# Reading a minibinder interface on an O-methyltransferase

The surface covered by the binder was a largely nonpolar stretch of an O-methyltransferase from Candidatus Absconditabacteria, with a strand in the middle, a helix on one side and a lysine-rich loop on the other. The binder was a 71-residue helical miniprotein.

Target sequence: MNYQKTCLNNIKHLSNKLNIPIISNNTEKFIVNLLNTYKPKNCLEIGTSIGYSIILQASIIQNRNGNIYGFEISKNTYKQTLDNINKSKLKNIVLYNFDFLKFPFKKVIREIDFVFIDAKKADYYKYLKLVLKIVNKNSIILLDDVIKFNDKMTTLYEFIKKNQLNYKIFQIDKNDGVMIIYI

Starting binder sequence: EERPGSISPEEARRMLAILRRLIRRRRRRSDGDGDDDDDDDDDEFAKALAETILDQASSSGRRAVRRVLSQ

Backbone model:
Amino acid sequence: MNYQKTCLNNIKHLSNKLNIPIISNNTEKFIVNLLNTYKPKNCLEIGTSIGYSIILQASIIQNRNGNIYGFEISKNTYKQTLDNINKSKLKNIVLYNFDFLKFPFKKVIREIDFVFIDAKKADYYKYLKLVLKIVNKNSIILLDDVIKFNDKMTTLYEFIKKNQLNYKIFQIDKNDGVMIIYI
Amino acid sequence: EERPGSISPEEARRMLAILRRLIRRRRRRSDGDGDDDDDDDDDEFAKALAETILDQASSSGRRAVRRVLSQ
């Protein structure tokens, strides 16, 4: 039995039924392509919702003995995501019900190769600033929804310009797209 | 009985080692060793680590955290 495929299908069904936002089919294909191309071992997701993307990533990287760390600030959402993770039978996920902005990076020595940021849009520059302290050379940082929420991205672009970060924007859906930052 | 978790045994051991260091630092602070500028952040993170292991680790990992917290 493929517990991961069943779990992902159930989450997608629940998302449609309850109008809970998860990544689009095109964003999913884009993430799968990135993970197969860059083959990261350790991944980080900020903002997990009910767990679709974190479970997707974990299922792909488990074949390379990879681990994924997730942060979800909402207790109720954390509990829903944890239930879905348990149903997936994956053993390579650590989910924190913790504010990523308060994470004490100096206490944790982890080499992160891929980051997916999909939390509060106005805070993207804050997440990026912290993530830069823990990513490996040649890491990929993926930020969701940067076209749809362009009006909230001013501080992100100011930070990128100030730090001369290399990035590209990809239109994924009619009215939305993603940013890749190359480390 | 052993119940599987979503956290690997290797990762749970690493998290537990971090938790032990944070608890040792807190106990030193309680004994009047002086103030440290990270103390509140350490306490909040130690709580998050313990809760994460209790929620997500195997039965053996959960027992190990409970032993650390009782010391």

The target's strand presented Val94, Leu95 and Tyr96, and its helix presented Tyr78, Leu82 and Asn86. The loop mixed nonpolar Phe98, Phe103, Pro104 and Val108 with basic Lys106, Lys107 and Arg110. The binder met this surface with its N-terminal loop and first two helices.

All structures and binding outcomes described here were computed, not measured. Each design added mutations to the parent sequence, meaning the best binder up to that point, and was compared with it.

## Design 1: F45V+T52L+D55F

Once F45V+T52L+D55F was introduced, the binder was predicted to bind much more loosely, with no reliable placement on the target. In the parent, binder Phe45 had rested against target Phe103, Pro104 and Val108, Thr52 against target Tyr96, and Asp55 had hydrogen-bonded to target Tyr78. Valine probably underfilled the first site, and phenylalanine could not keep that hydrogen bond.

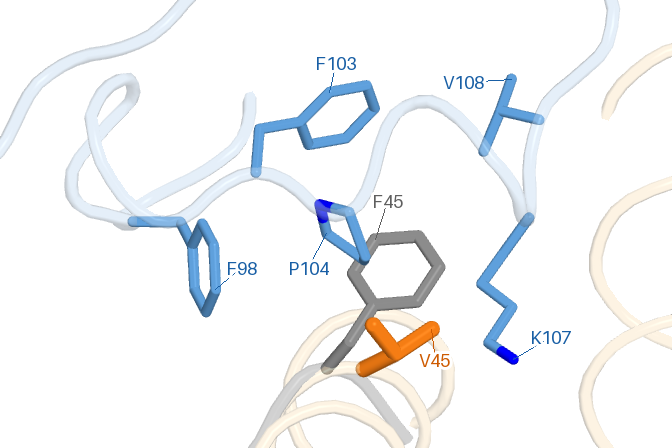
F45V laid onto the parent's pose near target Phe103, Pro104 and Val108, with the old side chain gray, the new one orange and target residues blue. Only one of the repeated predictions is pictured each time, with dashes for its possible hydrogen bonds; the text goes by what most predictions agree on, which may be fewer bonds.

## Design 2: D38N+A48V+L49Y

According to the prediction, D38N+A48V+L49Y made the binder no better or worse at holding the target. Binder position 38 lost its salt bridges to target Lys106 and Lys107. Val48 kept alanine's contact with target Phe98, while Tyr49 added target Val108 to leucine's contact with Tyr96. Gains and losses may have cancelled, and the parent was retained.

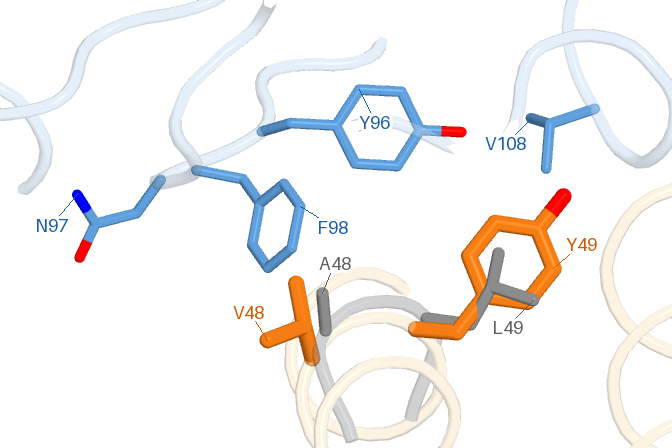
L49Y and A48V with target Tyr96, Phe98 and Val108.

## Design 3: F45L+A48V+E51Q

As for F45L+A48V+E51Q, the binder ended up binding better in the model. Binder Leu45 kept target Pro104 and Val108 but gave up Phe103, and Val48 reached target Tyr96 as well as Phe98. Position 51 had no lasting contact before or after, and binder Pro4 newly met target Lys91. A closer fit against the aromatic rings was a plausible cause, though no mutation was tested alone. This design became the parent sequence.

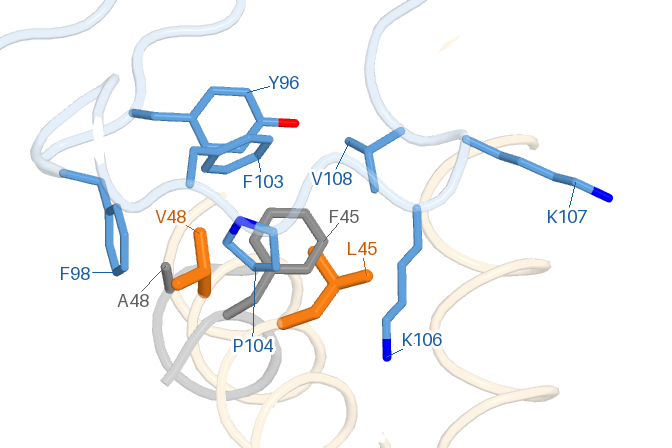
F45L and A48V among target Tyr96, Phe98, Phe103, Pro104 and Val108.

## Design 4: R3Q+P4E+E11M

The predicted result of R3Q+P4E+E11M was a neutral change. Binder position 3 lost a faint contact with target Asn86, and Glu4 replaced proline's contact with target Lys91 by a salt bridge. Met11 lay against target Tyr69 and Val94 but lacked glutamate's hydrogen bond to Tyr69. Binder Gly5 gained a backbone hydrogen bond to target Lys91, while Ser6 lost its bonds to target Asn92 and Ile93. These apparently even trades were not kept.

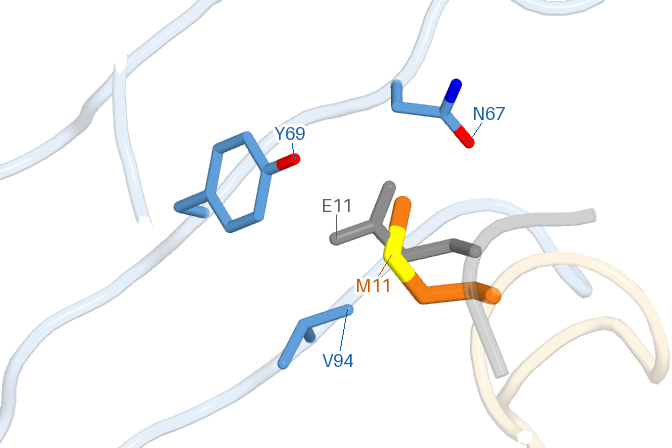
E11M beside target Asn67, Tyr69 and Val94.

## Design 5: D41P+L45I+L49G

Our calculations indicated that D41P+L45I+L49G strongly disfavored complex formation, leaving no dependable bound structure. Binder Leu45 had contacted target Pro104 and Val108, while Asp41 only grazed target Pro104 and Leu49 grazed target Tyr96 and Val108. Proline and glycine both tend to destabilize helices, so damage to the second helix was a likely explanation.

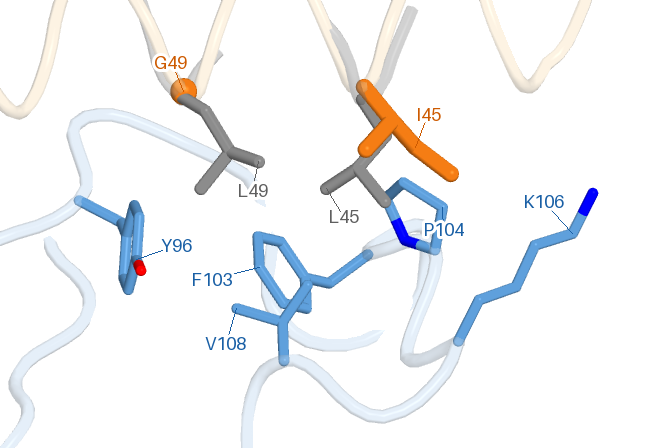
L45I and L49G laid onto the parent's pose near target Tyr96, Pro104 and Val108.

## Design 6: I7D+E11M+I18F

With I7D+E11M+I18F in place, predicted binding was far looser and the binder's position uncertain. E11M had been tolerated in design 4, which cast suspicion on its companions. Aspartate put a charge where binder Ile7 had covered nonpolar target Val94, and phenylalanine added bulk where Ile18 had brushed target Lys107 and Val108.

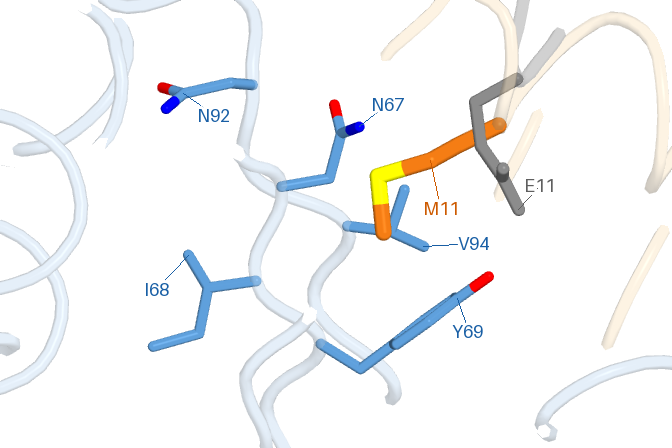
E11M near target Asn67, Tyr69 and Val94.

## Design 7: R14N+D41H+L49F

According to the prediction, R14N+D41H+L49F made the binder much worse at holding the target. Asn14 lost arginine's hydrogen bond to the backbone of target Val108, and His41 lost the light touch on target Pro104. Binder Pro4 and Ser6 also lost contacts. Phe49 sat more fully against target Tyr96 and Val108, but that evidently did not compensate.

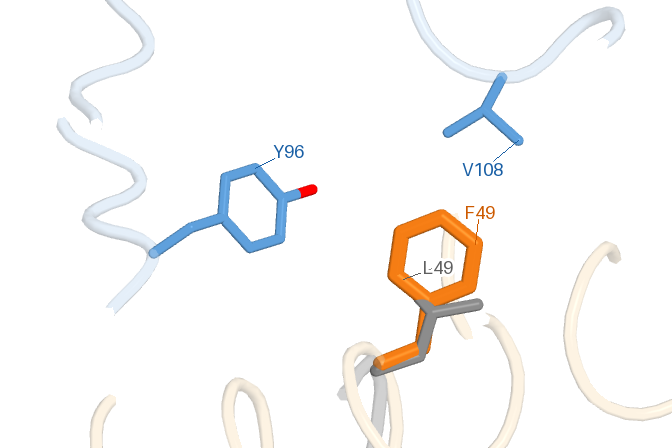
L49F with target Tyr96 and Val108.

## Design 8: R14V+D41N+L49V

As for R14V+D41N+L49V, the modelled binder ended up binding worse. Binder Asn41 still skimmed target Pro104 and Val49 contacted target Val108, but Val14 made no lasting contact and Pro4 left target Lys91. Removing Arg14 relieved a like-charge approach to target Arg110, yet both designs lacking it had declined, suggesting that its hydrogen bond mattered more.

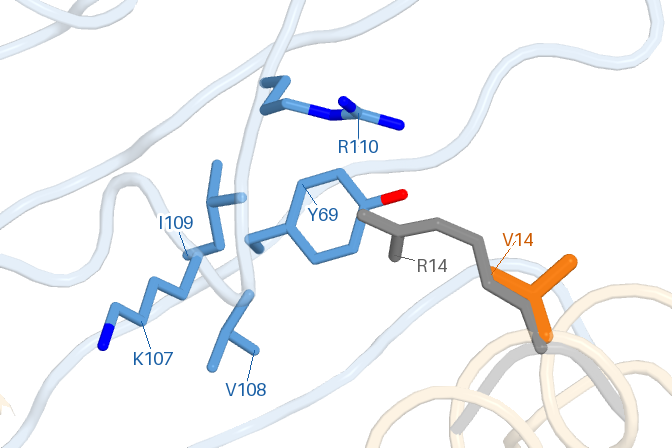
R14V near target Lys107, Val108 and Arg110.

## Design 9: E11R+D55E+Q56P

The computed verdict on E11R+D55E+Q56P was a large setback, with no trustworthy arrangement of the complex. Binder Glu11 had hydrogen-bonded to target Tyr69, and Asp55 to target Tyr78. Gln56 had bonded to target Tyr78 and the Leu95 backbone while lying against Leu82 and Leu95. Proline could not reproduce those bonds and probably distorted the helix, although the charge reversal at 11 may also have hurt.

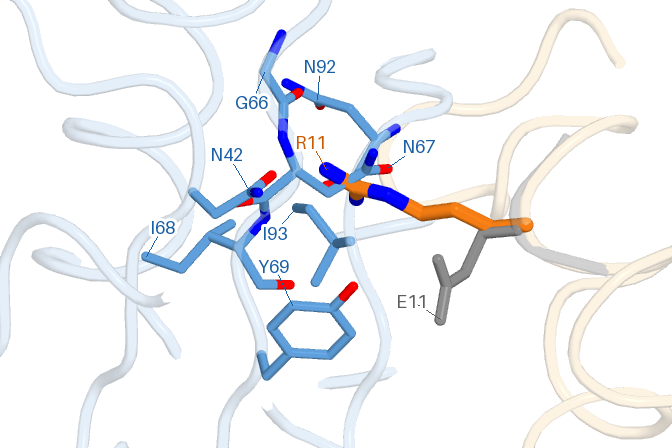
E11R laid onto the parent's pose near target Asn67, Tyr69 and Asn92.

## Design 10: S6T+L49F+D55E

Our calculations indicated that S6T+L49F+D55E disfavored complex formation. Binder Thr6 kept the backbone pairing with target Asn92 and Ile93 and gained contact with Ile85 and Asn86, but lost serine's additional bond to Ile93. Phe49 leaned on target Tyr96 and Val108, and Glu55 lay against target Tyr78 while keeping the hydrogen bond. These mostly richer contacts did not explain the decline.

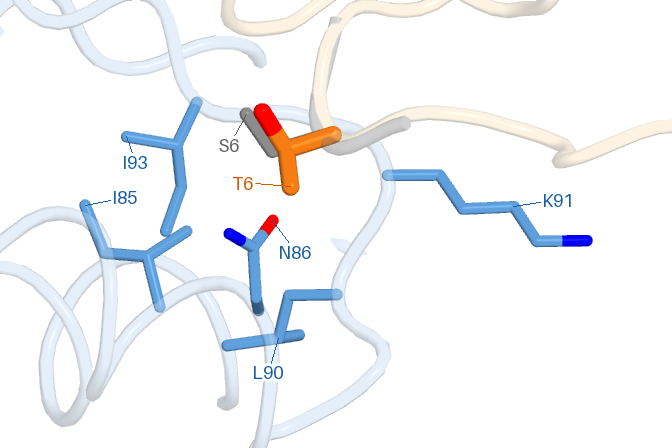
S6T with target Ile85, Asn86 and Ile93.

## Design 11: S6L+E44V+Q56M

Once S6L+E44V+Q56M was adopted, the binder was expected to bind more tightly. Binder Leu6 exchanged serine's hydrogen bonds for contact with target Leu82 and Asn86. Val44 touched target Pro104 in addition to Phe98. Met56 gave up glutamine's hydrogen bonds but added target Val94 to its contacts with Leu82 and Leu95.

Elsewhere, binder Glu11 shifted from target Tyr69 to Val94, Asp41 settled against target Pro104, and Gly5 bonded to target Lys91 as Pro4 let go of it. All three mutations put nonpolar side chains on largely nonpolar surface, which probably explained their joint benefit. This design became the parent sequence.

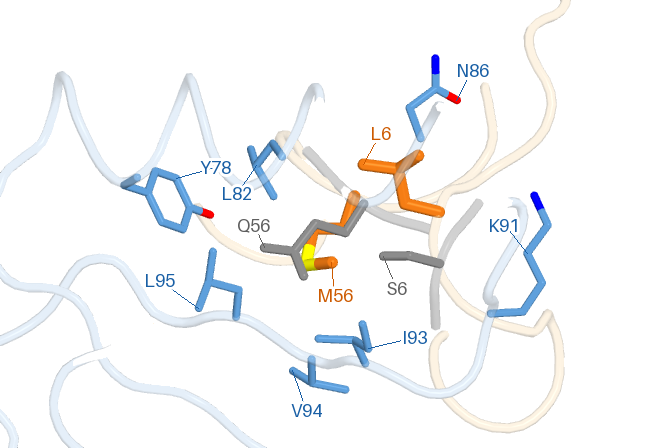
Q56M and S6L with target Leu82, Asn86, Val94 and Leu95.

## Design 12: R14E+M15N+V44I

According to the prediction, R14E+M15N+V44I made the binder far worse at holding the target, and no convincing complex emerged. Glutamate could not donate binder Arg14's hydrogen bonds to the backbone of target Lys107 and Val108. Asparagine was shorter and more polar than Met15, which had covered target Val94. Isoleucine only modestly enlarged Val44, the partner of target Phe98 and Pro104.

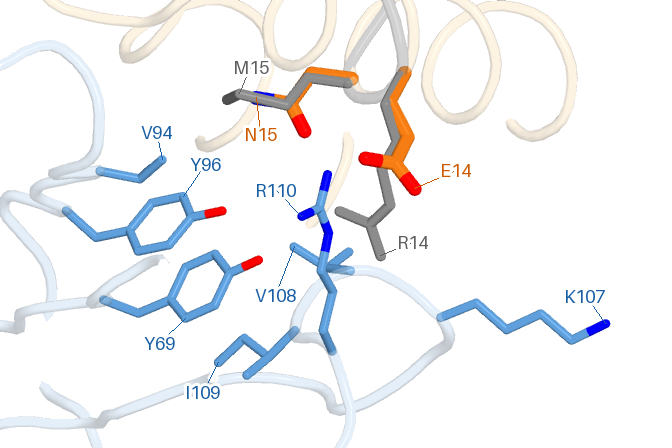
R14E and M15N laid onto the parent's pose near target Val94, Lys107, Val108 and Arg110.

## Design 13: I7S+R25Q+T52L

As for I7S+R25Q+T52L, the binder ended up with much poorer predicted binding and no settled position. Replacing binder Arg25 removed a positive charge near target Lys106, which should have been welcome. However, serine offered target Val94 less cover than Ile7 had, and leucine may have crowded target Tyr96 where Thr52 had fitted. T52L had also featured in the steep decline of design 1.

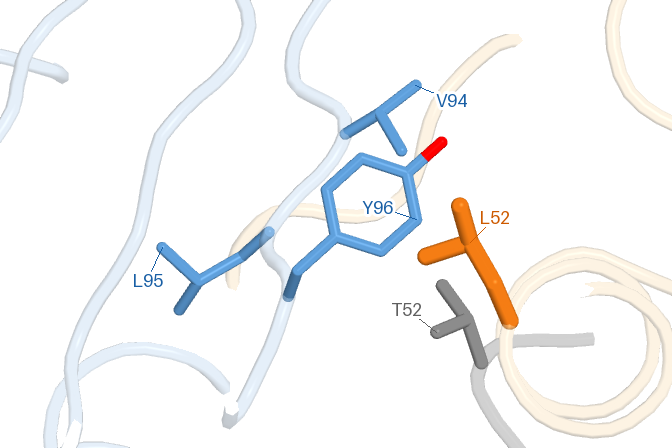
T52L laid onto the parent's pose beside target Val94, Leu95 and Tyr96.

## Design 14: E10A+D31A+D33G

In summary, E10A+D31A+D33G was computed to be a neutral change. None of these binder positions held a lasting target contact before or after, so their negative charges appeared dispensable. The parent sequence stayed as it was.

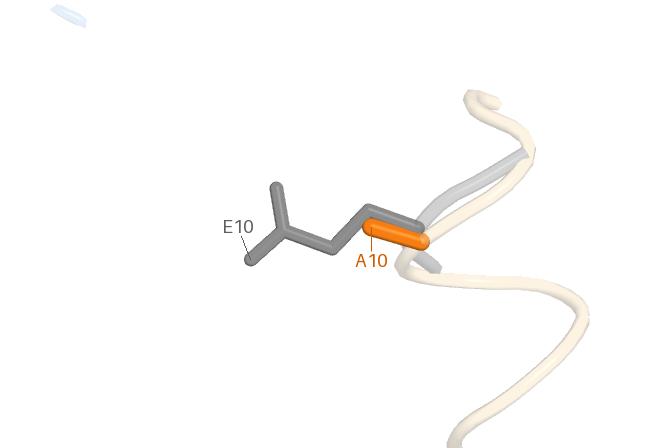
E10A, with no target residue close enough to be drawn.

## Design 15: G5A+M15N+V44I

Our calculations indicated that G5A+M15N+V44I disfavored binding. Binder Ala5 kept the backbone bond to target Lys91, and Ile44 still met target Phe98 and Pro104, though neighboring Leu45 lost Pro104. Asn15 abandoned target Val94 and only brushed Tyr96, a plausible source of the loss. Design 12 shared two of these mutations and fell further, suggesting that R14E was costlier than G5A.

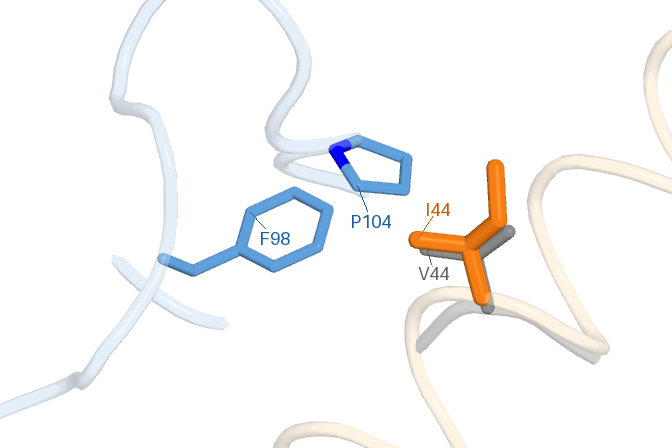
V44I with target Phe98 and Pro104.

## Design 16: L22A+D33G+V68L

With L22A+D33G+V68L introduced, the binder was predicted to bind far more loosely. None of these positions had a lasting target contact in either form, yet binder Asp42 lost its salt bridge to target Lys106 and Leu45 lost contact with target Phe103. Since D33G had been tolerated in design 14, L22A or V68L may have disturbed the way the binder's own helices fitted together.

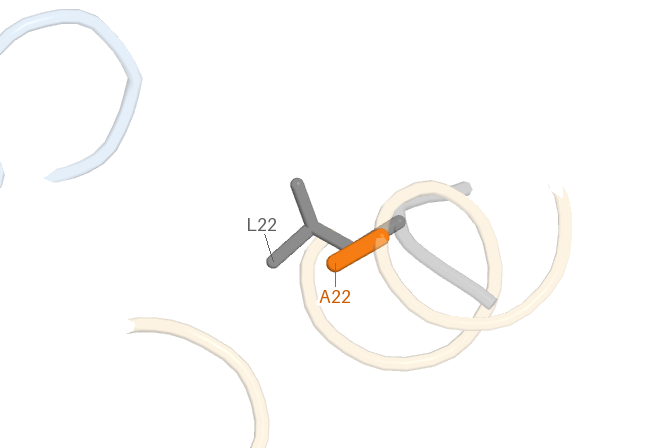
L22A, with no target residue near enough to appear.

## Design 17: I7L+E11M+V44T

According to the prediction, I7L+E11M+V44T left the binder's hold on the target about the same. Binder Leu7 still covered target Val94, and Thr44, shaped like valine, still met target Phe98 and Pro104. Met11 kept target Val94 and traded the salt bridge with Arg110 for contacts with Asn67 and Tyr69. Binder Arg14 lost its bond to target Val108. The mutations were not carried forward.

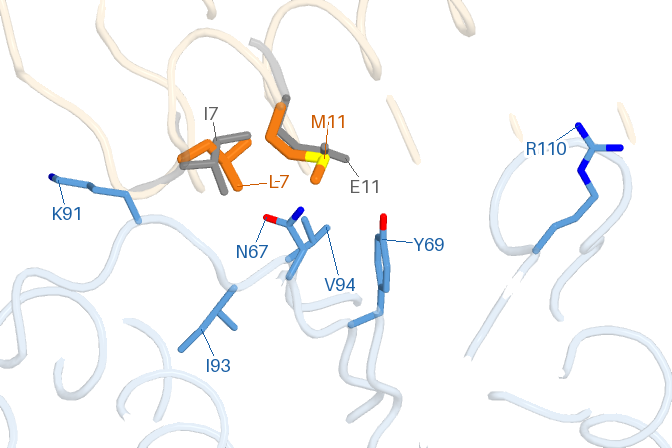
E11M and I7L near target Asn67, Tyr69, Val94 and Arg110.

## Design 18: I7L+D38V+D55R

As for I7L+D38V+D55R, the binder ended up binding far worse in the model, which could not place it reliably. I7L had just been tolerated, pointing toward the other mutations. Valine could not form binder Asp38's salt bridge to target Lys106, although design 2 had withstood a similar loss. Arginine brought length and positive charge where Asp55 had rested against and hydrogen-bonded to target Tyr78, making it a reasonable suspect.

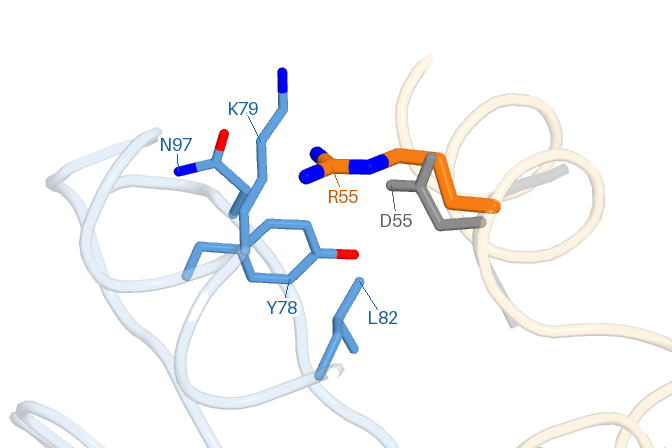
D55R laid onto the parent's pose near target Tyr78, Lys79 and Leu82.

## What the predictions favored on this target

The best binder was design 11, which carried S6L+E44V+F45L+A48V+E51Q+Q56M. It was predicted to bind far better than the starting sequence, through a confidently modelled interface.

Final binder sequence: EERPGLISPEEARRMLAILRRLIRRRRRRSDGDGDDDDDDDDDVLAKVLAQTILDMASSSGRRAVRRVLSQ

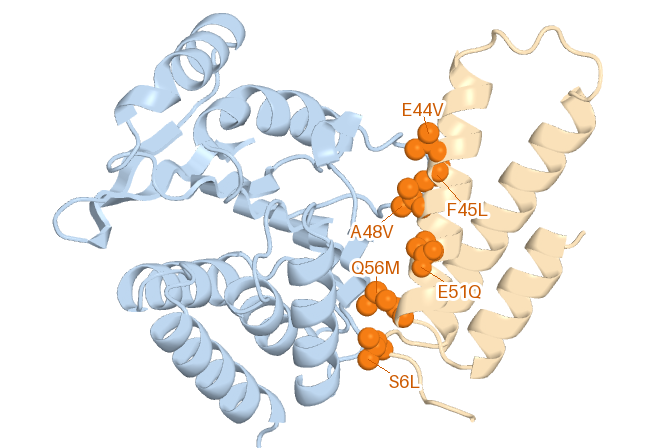
The whole final complex, with the target pale blue, the binder pale orange and side chains that differ from the start as orange spheres.

Because mutations came in groups, preferences at single positions remained inferences. Above all, the predictions favored moderately sized nonpolar side chains along the target's exposed strand and its flanks. Binder Leu6 and Met56 covered target Leu82, while Met56, Met15 and isoleucine or leucine at 7 covered target Val94. Binder Val44, Leu45, Val48, Leu49 and the compact Thr52 lined the patch formed by target Tyr96, Phe98, Phe103, Pro104 and Val108.

Around that center, the predictions favored keeping binder Arg14 for hydrogen bonds to the target's loop backbone, Asp55 against target Tyr78, and the acidic Asp38 and Asp42 near target Lys106. Position 11 accepted glutamate or methionine. The changes to avoid were those that accompanied predicted losses: polar residues at 7 or 15, replacement of Arg14, leucine at 52, phenylalanine at 49, large side chains at 55, proline or glycine in the second helix, and the paired changes at 22 and 68, which may have supported the interface from within the binder.